A nanobody against an antibiotic biosynthesis monooxygenase

The target was an antibiotic biosynthesis monooxygenase from Actinomycetota, or possibly one domain of it.

Target sequence: MSGRIMFATMKTQPGKRAALVEAFAQMFESAAGEDGTLAYVLVEADDDPDTLYMWEHYTDQAAMDTHMASDALAALHGALGEYLADGGAVTGTIVRSI

Starting nanobody, numbered sequentially along the chain: QVQLQESGGGTVQPGGSLKLSCSAAPELSSNIYLWGWFRQAPGQEREFVAGIRVIGGTPYYADSVKGRFTISRDNAMNAVYLQMNSVKAEDTAVYYCAAFVIWRDGSVMSFRWYWGQGTQVTVSS

Here is the predicted structure of the unmutated complex.
């Protein structure tokens, strides 16, 4: 069984990490209802108060595309403009897990 | 170098209309995923006003401007617009154009918001 993984690093505006975490609350409610979203994990970096990580696991590319097109993600875009500065992501396919 | 350039700001009477424009430098044009307008009044934090996706064109608005402002874009001109109707004193602010840009190289992505320098809108009688 293959799945699609996205691992993202988000750099927030100074002092805005907690606000961005709060803004994600509705996105997590929506993601919990997405059958193809198998994991959605937001992580605060230990050693950088302005960095968040995101781990996302989807059943396939279509599931990832569904998430990216969701109304909840669209609603988050304003908060991203206010709190996020930049970032990056990588994607891949699981070859082994436990 | 200036990556986003706003125009169209100025003074307008309450109840009046004003149209803001913003264009992106050519090197950004094919990588913009979302346009946005944000504003900042004196002593306030910058706040979201409106956004529009480049693909699909679905607009999104802050509650405070719904029904009064309309965002649109012109992909051929690499431009986004904000039509401000029925303006109120509370709309007085510096308005910033913003673009969410994604560069993709295979499975690796980087993303960043680009911001214009801002254009002043003043609503006064």
């Amino acid at each position: 069984m293959s799945g699609r993984i996205m691992f993202a690093t988000m750099k927030t505006q100074p002092g805005k990490r907690a606000a961005l975490v709060e803004a994600f609350a509705q996105m997590f409610e929506s993601a919990a209802g997405e059958d193809g979203t198998l994991a959605y994990v937001l992580v605060e970096a230990d050693d950088d108060p302005d960095t968040l990580y995101m781990w996302e696991h989807y059943t396939d590319q279509a599931a990832m595309d569904t998430h990216m097109a969701s109304d909840a993600l669209a609603a988050l875009h304003g908060a991203l403009g206010e709190y996020l500065a930049d970032g990056g992501a990588v994607t891949g396919t699981i070859v082994r897990s436990i | 170098q200036v990556q986003l350039q706003e125009s169209g700001g100025g003074t307008v009477q309450p109840g009046g209309s004003l149209k803001l424009s913003c264009s992106a430098a050519p090197e950004l044009s094919s990588n913009i995923y979302l346009w946005g307008w944000f504003r900042q009044a004196p002593g306030q934090e910058r706040e979201f006003v409106a956004g529009i996706r480049v693909i699909g064109g679905t607009p999104y608005y802050a509650d405070s401007v719904k029904g009064r402002f309309t965002i649109s874009r012109d992909n051929a001109m690499n431009a986004v617009y904000l039509q401000m109707n029925s303006v109120k004193a509370e709309d007085t602010a510096v308005y910033y154009c913003a673009a969410f840009v994604i560069w993709r190289d295979g499975s690796v992505m980087s993303f960043r918001w680009y911001w214009g320098q801002g254009t002043q809108v003043t609503v006064s009688s």

None of these binders was made or assayed, and all structures and effects on binding are computed predictions.

The first mutant carried R112Y in CDR3, where the arginine packed against the target's Asp86. There was reason to expect weaker binding than with the starting design, which remained the reference for comparison. Tyrosine still touched Asp86, but a neutral ring probably complemented the carboxylate less well than a positive side chain.

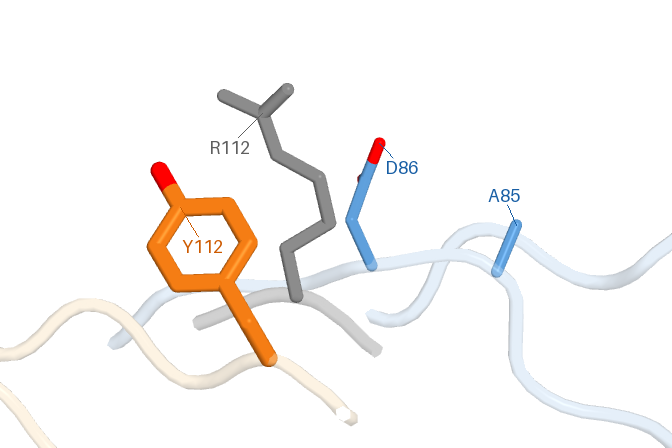
R112Y beside the target's Ala85 and Asp86, with the old side chain gray, the new one orange and target residues blue. The close-ups each come from a single predicted structure, whose polar contacts are dashed; the text counts only contacts that most of the models share.

W113V replaced a CDR3 tryptophan that packed on the target's Leu80 and Gly81 and hydrogen-bonded to the backbone of Leu80 and Ala85. Its predicted effect on binding was strongly unfavorable. The mutant could not be placed on the target with any confidence, which suggested that the large indole was an anchor.

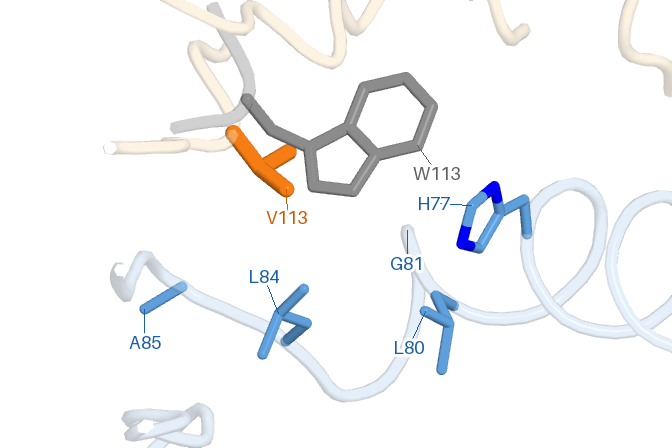
W113V with the target's His77, Leu80, Gly81, Leu84 and Ala85.

L34F altered a CDR1 leucine resting on the target's His77. Judged against the reference, it conferred improved binding in the model and was carried forward. Phenylalanine reached both His77 and Ala74, while the binder's Phe100 also met His77 and its Arg53 gained a hydrogen bond to the backbone of the target's Ala69. The broader ring probably covered this helical surface more fully.

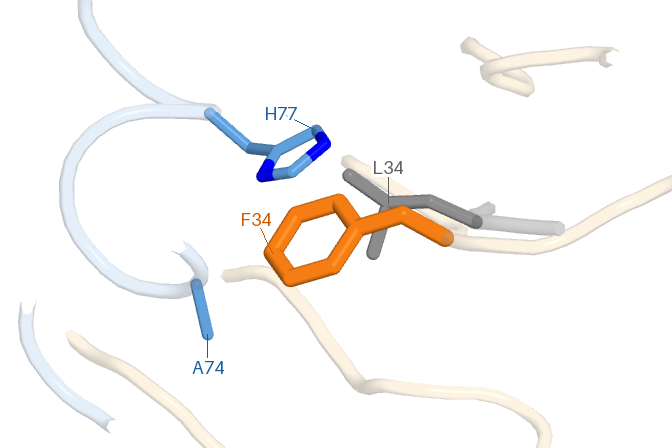
L34F with the target's Ala74 and His77.

In CDR2, Y60I removed a tyrosine that hydrogen-bonded to the target's Asp71 and packed on Ala74 and Ala75. Tighter binding was predicted, and the mutant became the reference. Isoleucine kept only the Ala75 contact, but the binder's Phe100 and Met109 gained packing on the target's Leu84 and Ala89, respectively. A compact aliphatic group may have let the nanobody settle better, with the hydrogen bond proving dispensable.

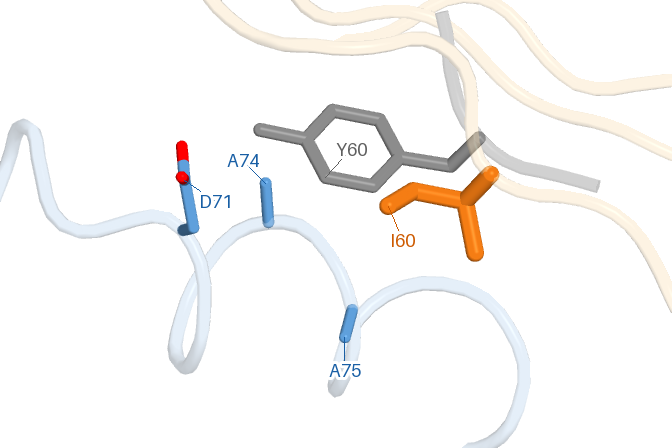
Y60I with the target's Asp71, Ala74 and Ala75.

The next mutant combined L28I/W35M/R53L. Neither CDR1 residue, Leu28 or Trp35, had a steady target contact, whereas Arg53 in CDR2 packed on the target's Ala69, hydrogen-bonded to the backbone of Ala69 and Ser70, and formed a salt bridge with Asp71. Binding was expected to be neither stronger nor weaker, and the reference stood. Leu53 packed on the target's Ala74, perhaps offsetting the lost polar bonds, while the other two positions stayed out of the interface.

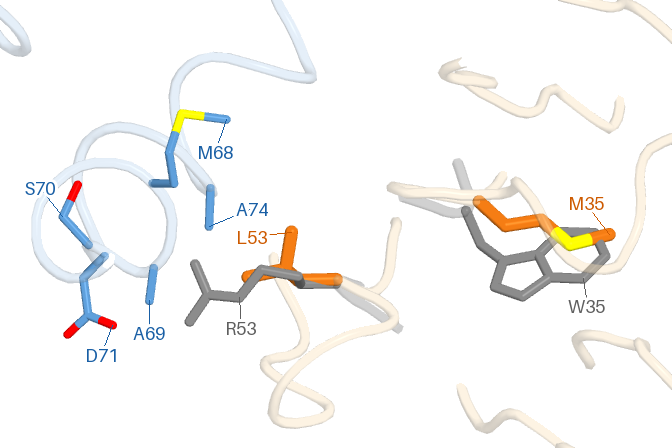
R53L and W35M with the target's Met68, Ala69, Ser70, Asp71 and Ala74.

F34I/F111Y changed two binder rings. Phe34 lay on the target's Ala74 and His77, and Phe111 in CDR3 packed on Met10, Leu84, Asp86, Gly87 and Gly88, pairing its backbone with Gly87. The computed effect was strongly unfavorable, and the pair was discarded. The nanobody shifted, bringing Ile34 to the target's Gly78, Ala79 and Gly81 and pulling framework Phe38 off Gly81 and Glu82. Tyr111 kept the backbone bond but lost Met10 and Asp86. Either the missing ring at 34 or the added hydroxyl at 111 could have displaced the binder.

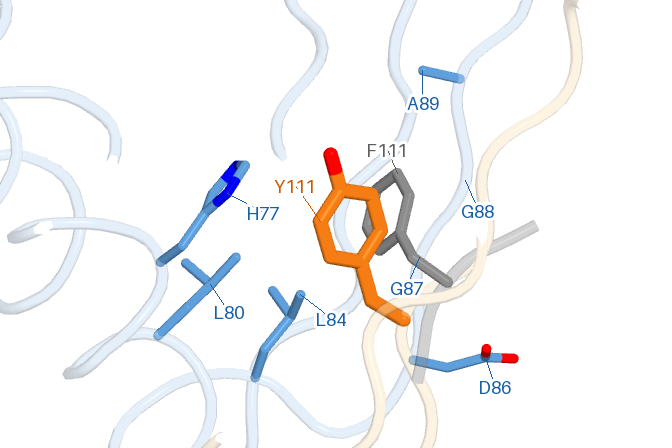
F111Y with the target's His77, Leu80, Leu84, Asp86, Gly87, Gly88 and Ala89.

R53L was then examined alone, again removing the arginine's links to the target's Ala69, Ser70 and Asp71. It conferred essentially no change in predicted binding and was not adopted. Leucine packed on Ala69 and Ala74, and the binder's Tyr33 on the target's Met68. Exposed polar bonds compete with water, which may explain why modest nonpolar packing served equally well.

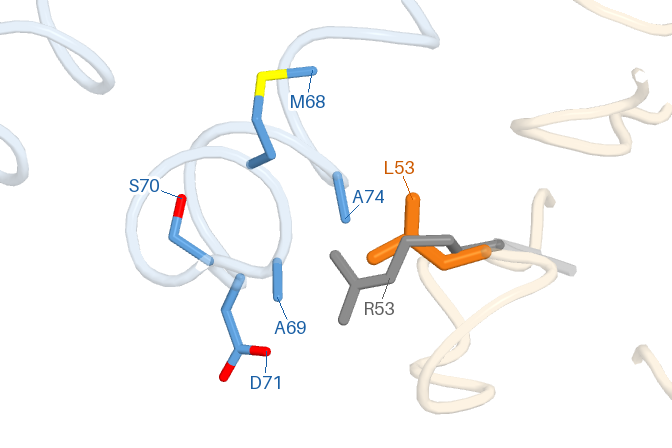
R53L with the target's Met68, Ala69, Ser70, Asp71 and Ala74.

S107L replaced a CDR3 serine whose backbone hydrogen-bonded to that of the target's Thr91. The model gave looser binding, so serine stayed. Leucine lost this bond and only grazed the target's Ala89, Val90 and Thr91, while the binder's Phe100 lost its packing on Leu84 and its Arg112 that on Asp86. The added bulk probably kept the loop from lying close along the target's strand.

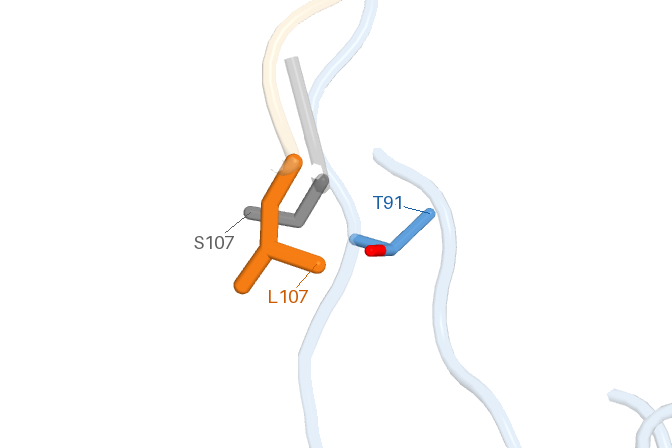
S107L with the target's Thr91.

R53L/I55E/I102V joined the removal of Arg53, bonded to the target's Ala69, Ser70 and Asp71, with changes to two isoleucines in CDR2 and CDR3 that lacked steady contacts. There was reason to expect stronger binding, and all three mutations entered the reference. Leu53 packed on the target's Ala74, and the binder's Trp113 gained packing on Leu84 and regained its backbone bond to Ala85. Because R53L alone had been neutral, the benefit presumably required one or both of its partners, although neither Glu55 nor Val102 settled against the target.

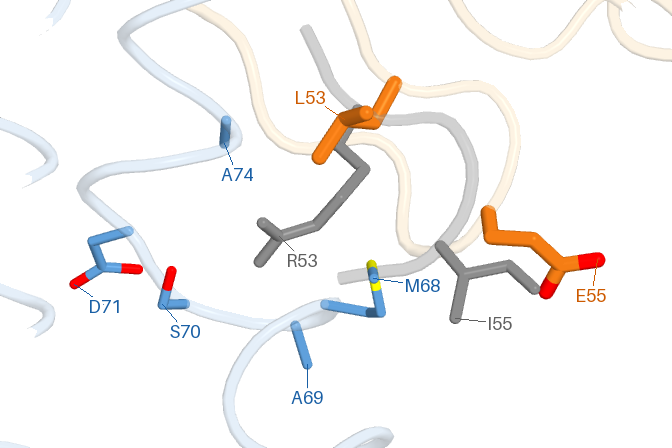
R53L and I55E with the target's Met68, Ala69, Ser70, Asp71 and Ala74.

G56S/S107G altered a CDR2 glycine with no steady contact and the serine paired with the target's Thr91. The predicted effect was favorable, and both mutations were kept. Gly107 preserved the pairing and added another hydrogen bond with Thr91, while Ser56 stayed clear of the target. A closer approach by glycine would fit the earlier result with leucine, but the two mutations were not separated.

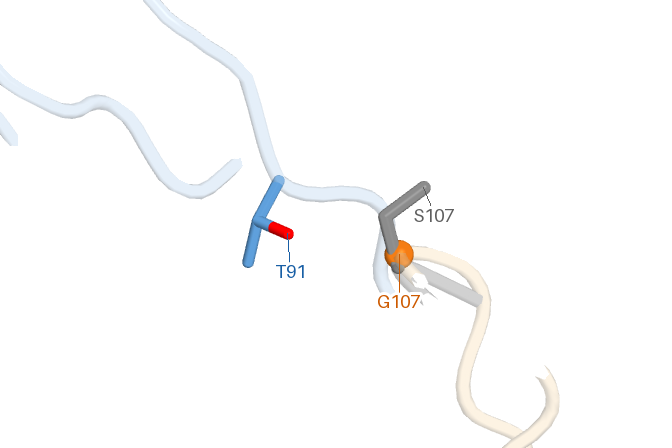
S107G with the target's Thr91.

F34L/M109L changed the ring resting on the target's His77 and a CDR3 methionine that packed on Met6 and Ala89 and paired its backbone with Ala89. Relative to the reference, modelled binding was greatly diminished, and the mutant was set aside. Leu34 still touched His77, and Leu109 lost only Met6. Reversing the helpful L34F mutation probably contributed, but these small contact changes did not account for so large an effect.

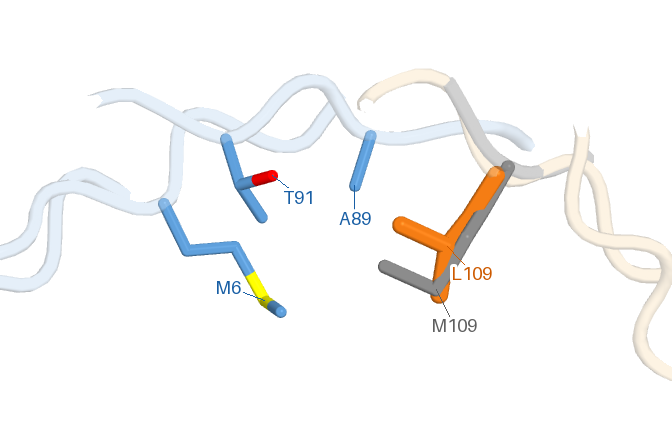
M109L with the target's Met6, Ala89 and Thr91.

W113Y exchanged the tryptophan that now packed on the target's Leu80, Gly81 and Leu84 and hydrogen-bonded to the backbone of Leu80 and Ala85. Looser binding was predicted, and tryptophan was retained. Tyrosine still covered Leu80 and Gly81 but lost Leu84 and both hydrogen bonds, bonding instead to the backbone of His77. The binder's Arg112 also lost a salt bridge to the target's Asp86. A phenol apparently could not reproduce the indole's breadth and donor position.

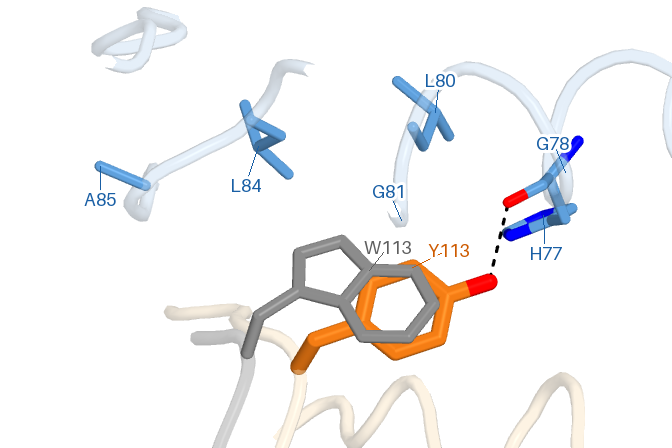
W113Y with the target's His77, Gly78, Leu80, Gly81, Leu84 and Ala85.

M109V shortened the methionine lying on the target's Met6 and Ala89. Binding was expected to remain about the same, and the reference was unchanged. Valine lost Met6 but kept the packing and backbone bond with Ala89, while the binder's Val108 left the target's Val90. Reaching Met6 thus seemed inessential, and its loss was unlikely by itself to explain F34L/M109L.

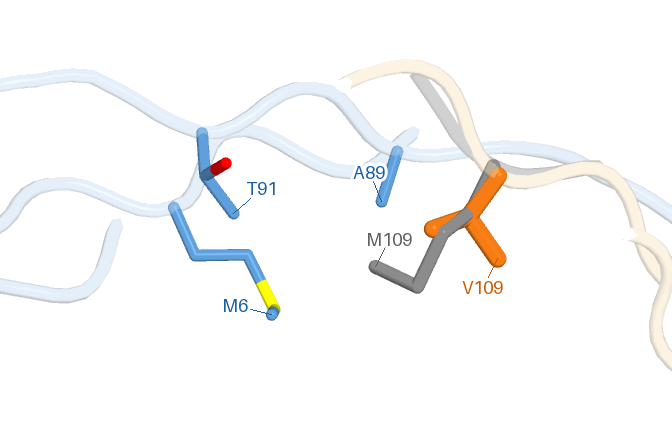
M109V with the target's Met6, Ala89 and Thr91.

I60M/S110G replaced the isoleucine then packing on the target's Ala74 and Ala75 and a CDR3 serine that only brushed Gly87 and Gly88. The computed effect was unfavorable, and neither mutation was kept. Met60 held only Ala74, and Gly110 remained as marginal a contact as serine. Poorer packing at 60 or a more flexible CDR3 backbone could have been responsible.

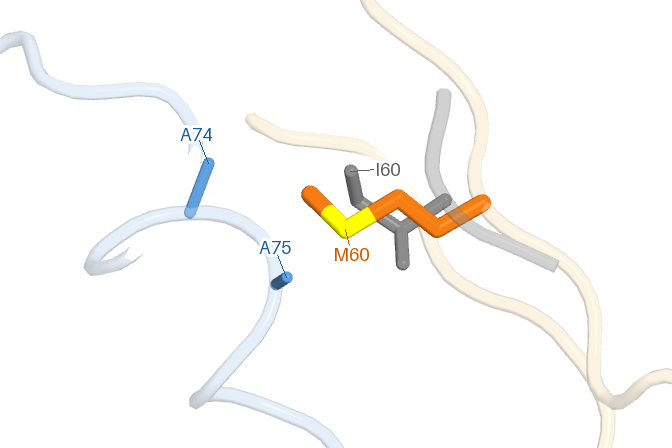
I60M with the target's Ala74 and Ala75.

F100L removed a CDR3 ring that packed on the target's Leu84. It conferred no appreciable change in predicted binding, and the reference stood. Leu100 made only glancing contact with the target's His77, which the binder's Leu53 now also reached, and Met109 lost the target's Met6. The ring may have been expendable because other binder residues also covered Leu84.

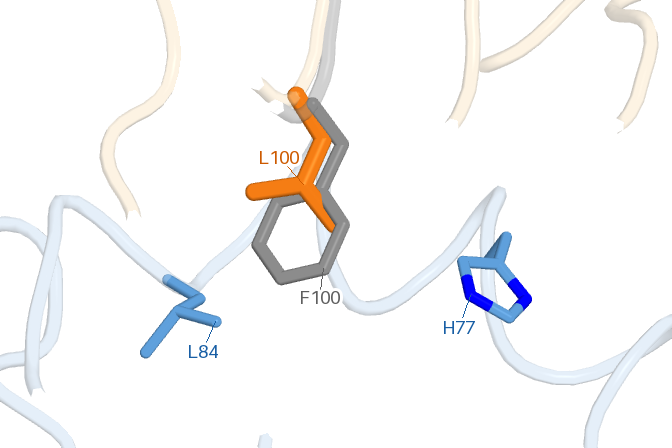
F100L with the target's His77 and Leu84.

W113V was introduced again, this time in the current reference, where tryptophan engaged the target's Leu80, Gly81, Leu84 and Ala85. The model gave much looser binding, and the mutation was rejected. Valine kept Leu84 and the backbone bond to Ala85 but lost Gly81 and both the packing and the hydrogen bond with Leu80. The binder's Phe100 moved onto Leu80, apparently without making up for the indole.

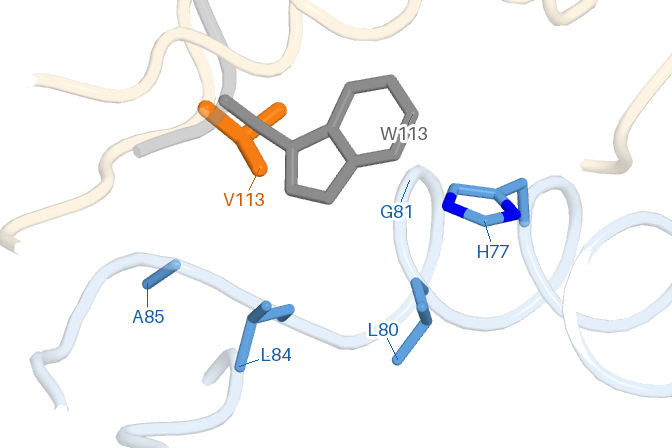
W113V with the target's His77, Leu80, Gly81, Leu84 and Ala85.

The best design overall carried L34F/R53L/I55E/G56S/Y60I/I102V/S107G. It was predicted to bind far better than the starting nanobody, with a confidently modelled interface.

Final sequence: QVQLQESGGGTVQPGGSLKLSCSAAPELSSNIYFWGWFRQAPGQEREFVAGILVESGTPIYADSVKGRFTISRDNAMNAVYLQMNSVKAEDTAVYYCAAFVVWRDGGVMSFRWYWGQGTQVTVSS

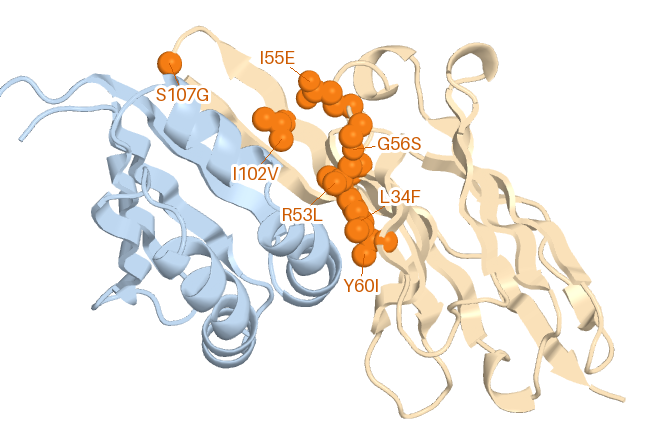
The final complex, with the target pale blue, the binder pale orange and side chains that differ from the start shown as orange spheres.

The predictions favored a binder whose CDR3 ran along the target's strand, with backbone bonds from positions 107, 109, 111 and 113 to Thr91, Ala89, Gly87 and Ala85, respectively. The clearest preference was for tryptophan at binder position 113, covering the target's Leu80, Gly81 and Leu84. They also favored arginine at 112 beside the target's Asp86, glycine or serine at 107, and either methionine or valine at 109. Phe111 made broad contacts, although its contribution was never isolated.

On the target's helical surface, the predictions favored phenylalanine at binder position 34 against His77 and isoleucine at 60 against Ala74 and Ala75. Position 53 accepted arginine or leucine, and position 100 phenylalanine or leucine. The framework's Phe38, Phe48 and Trp115 packed around the target's Gly78, Gly81 and Glu82, and its Glu45 formed a salt bridge with Lys16, but none of these was varied. The changes the predictions argued against were a smaller side chain at 113, bulk at 107, tyrosine in place of the charge at 112 and loss of the ring at 34.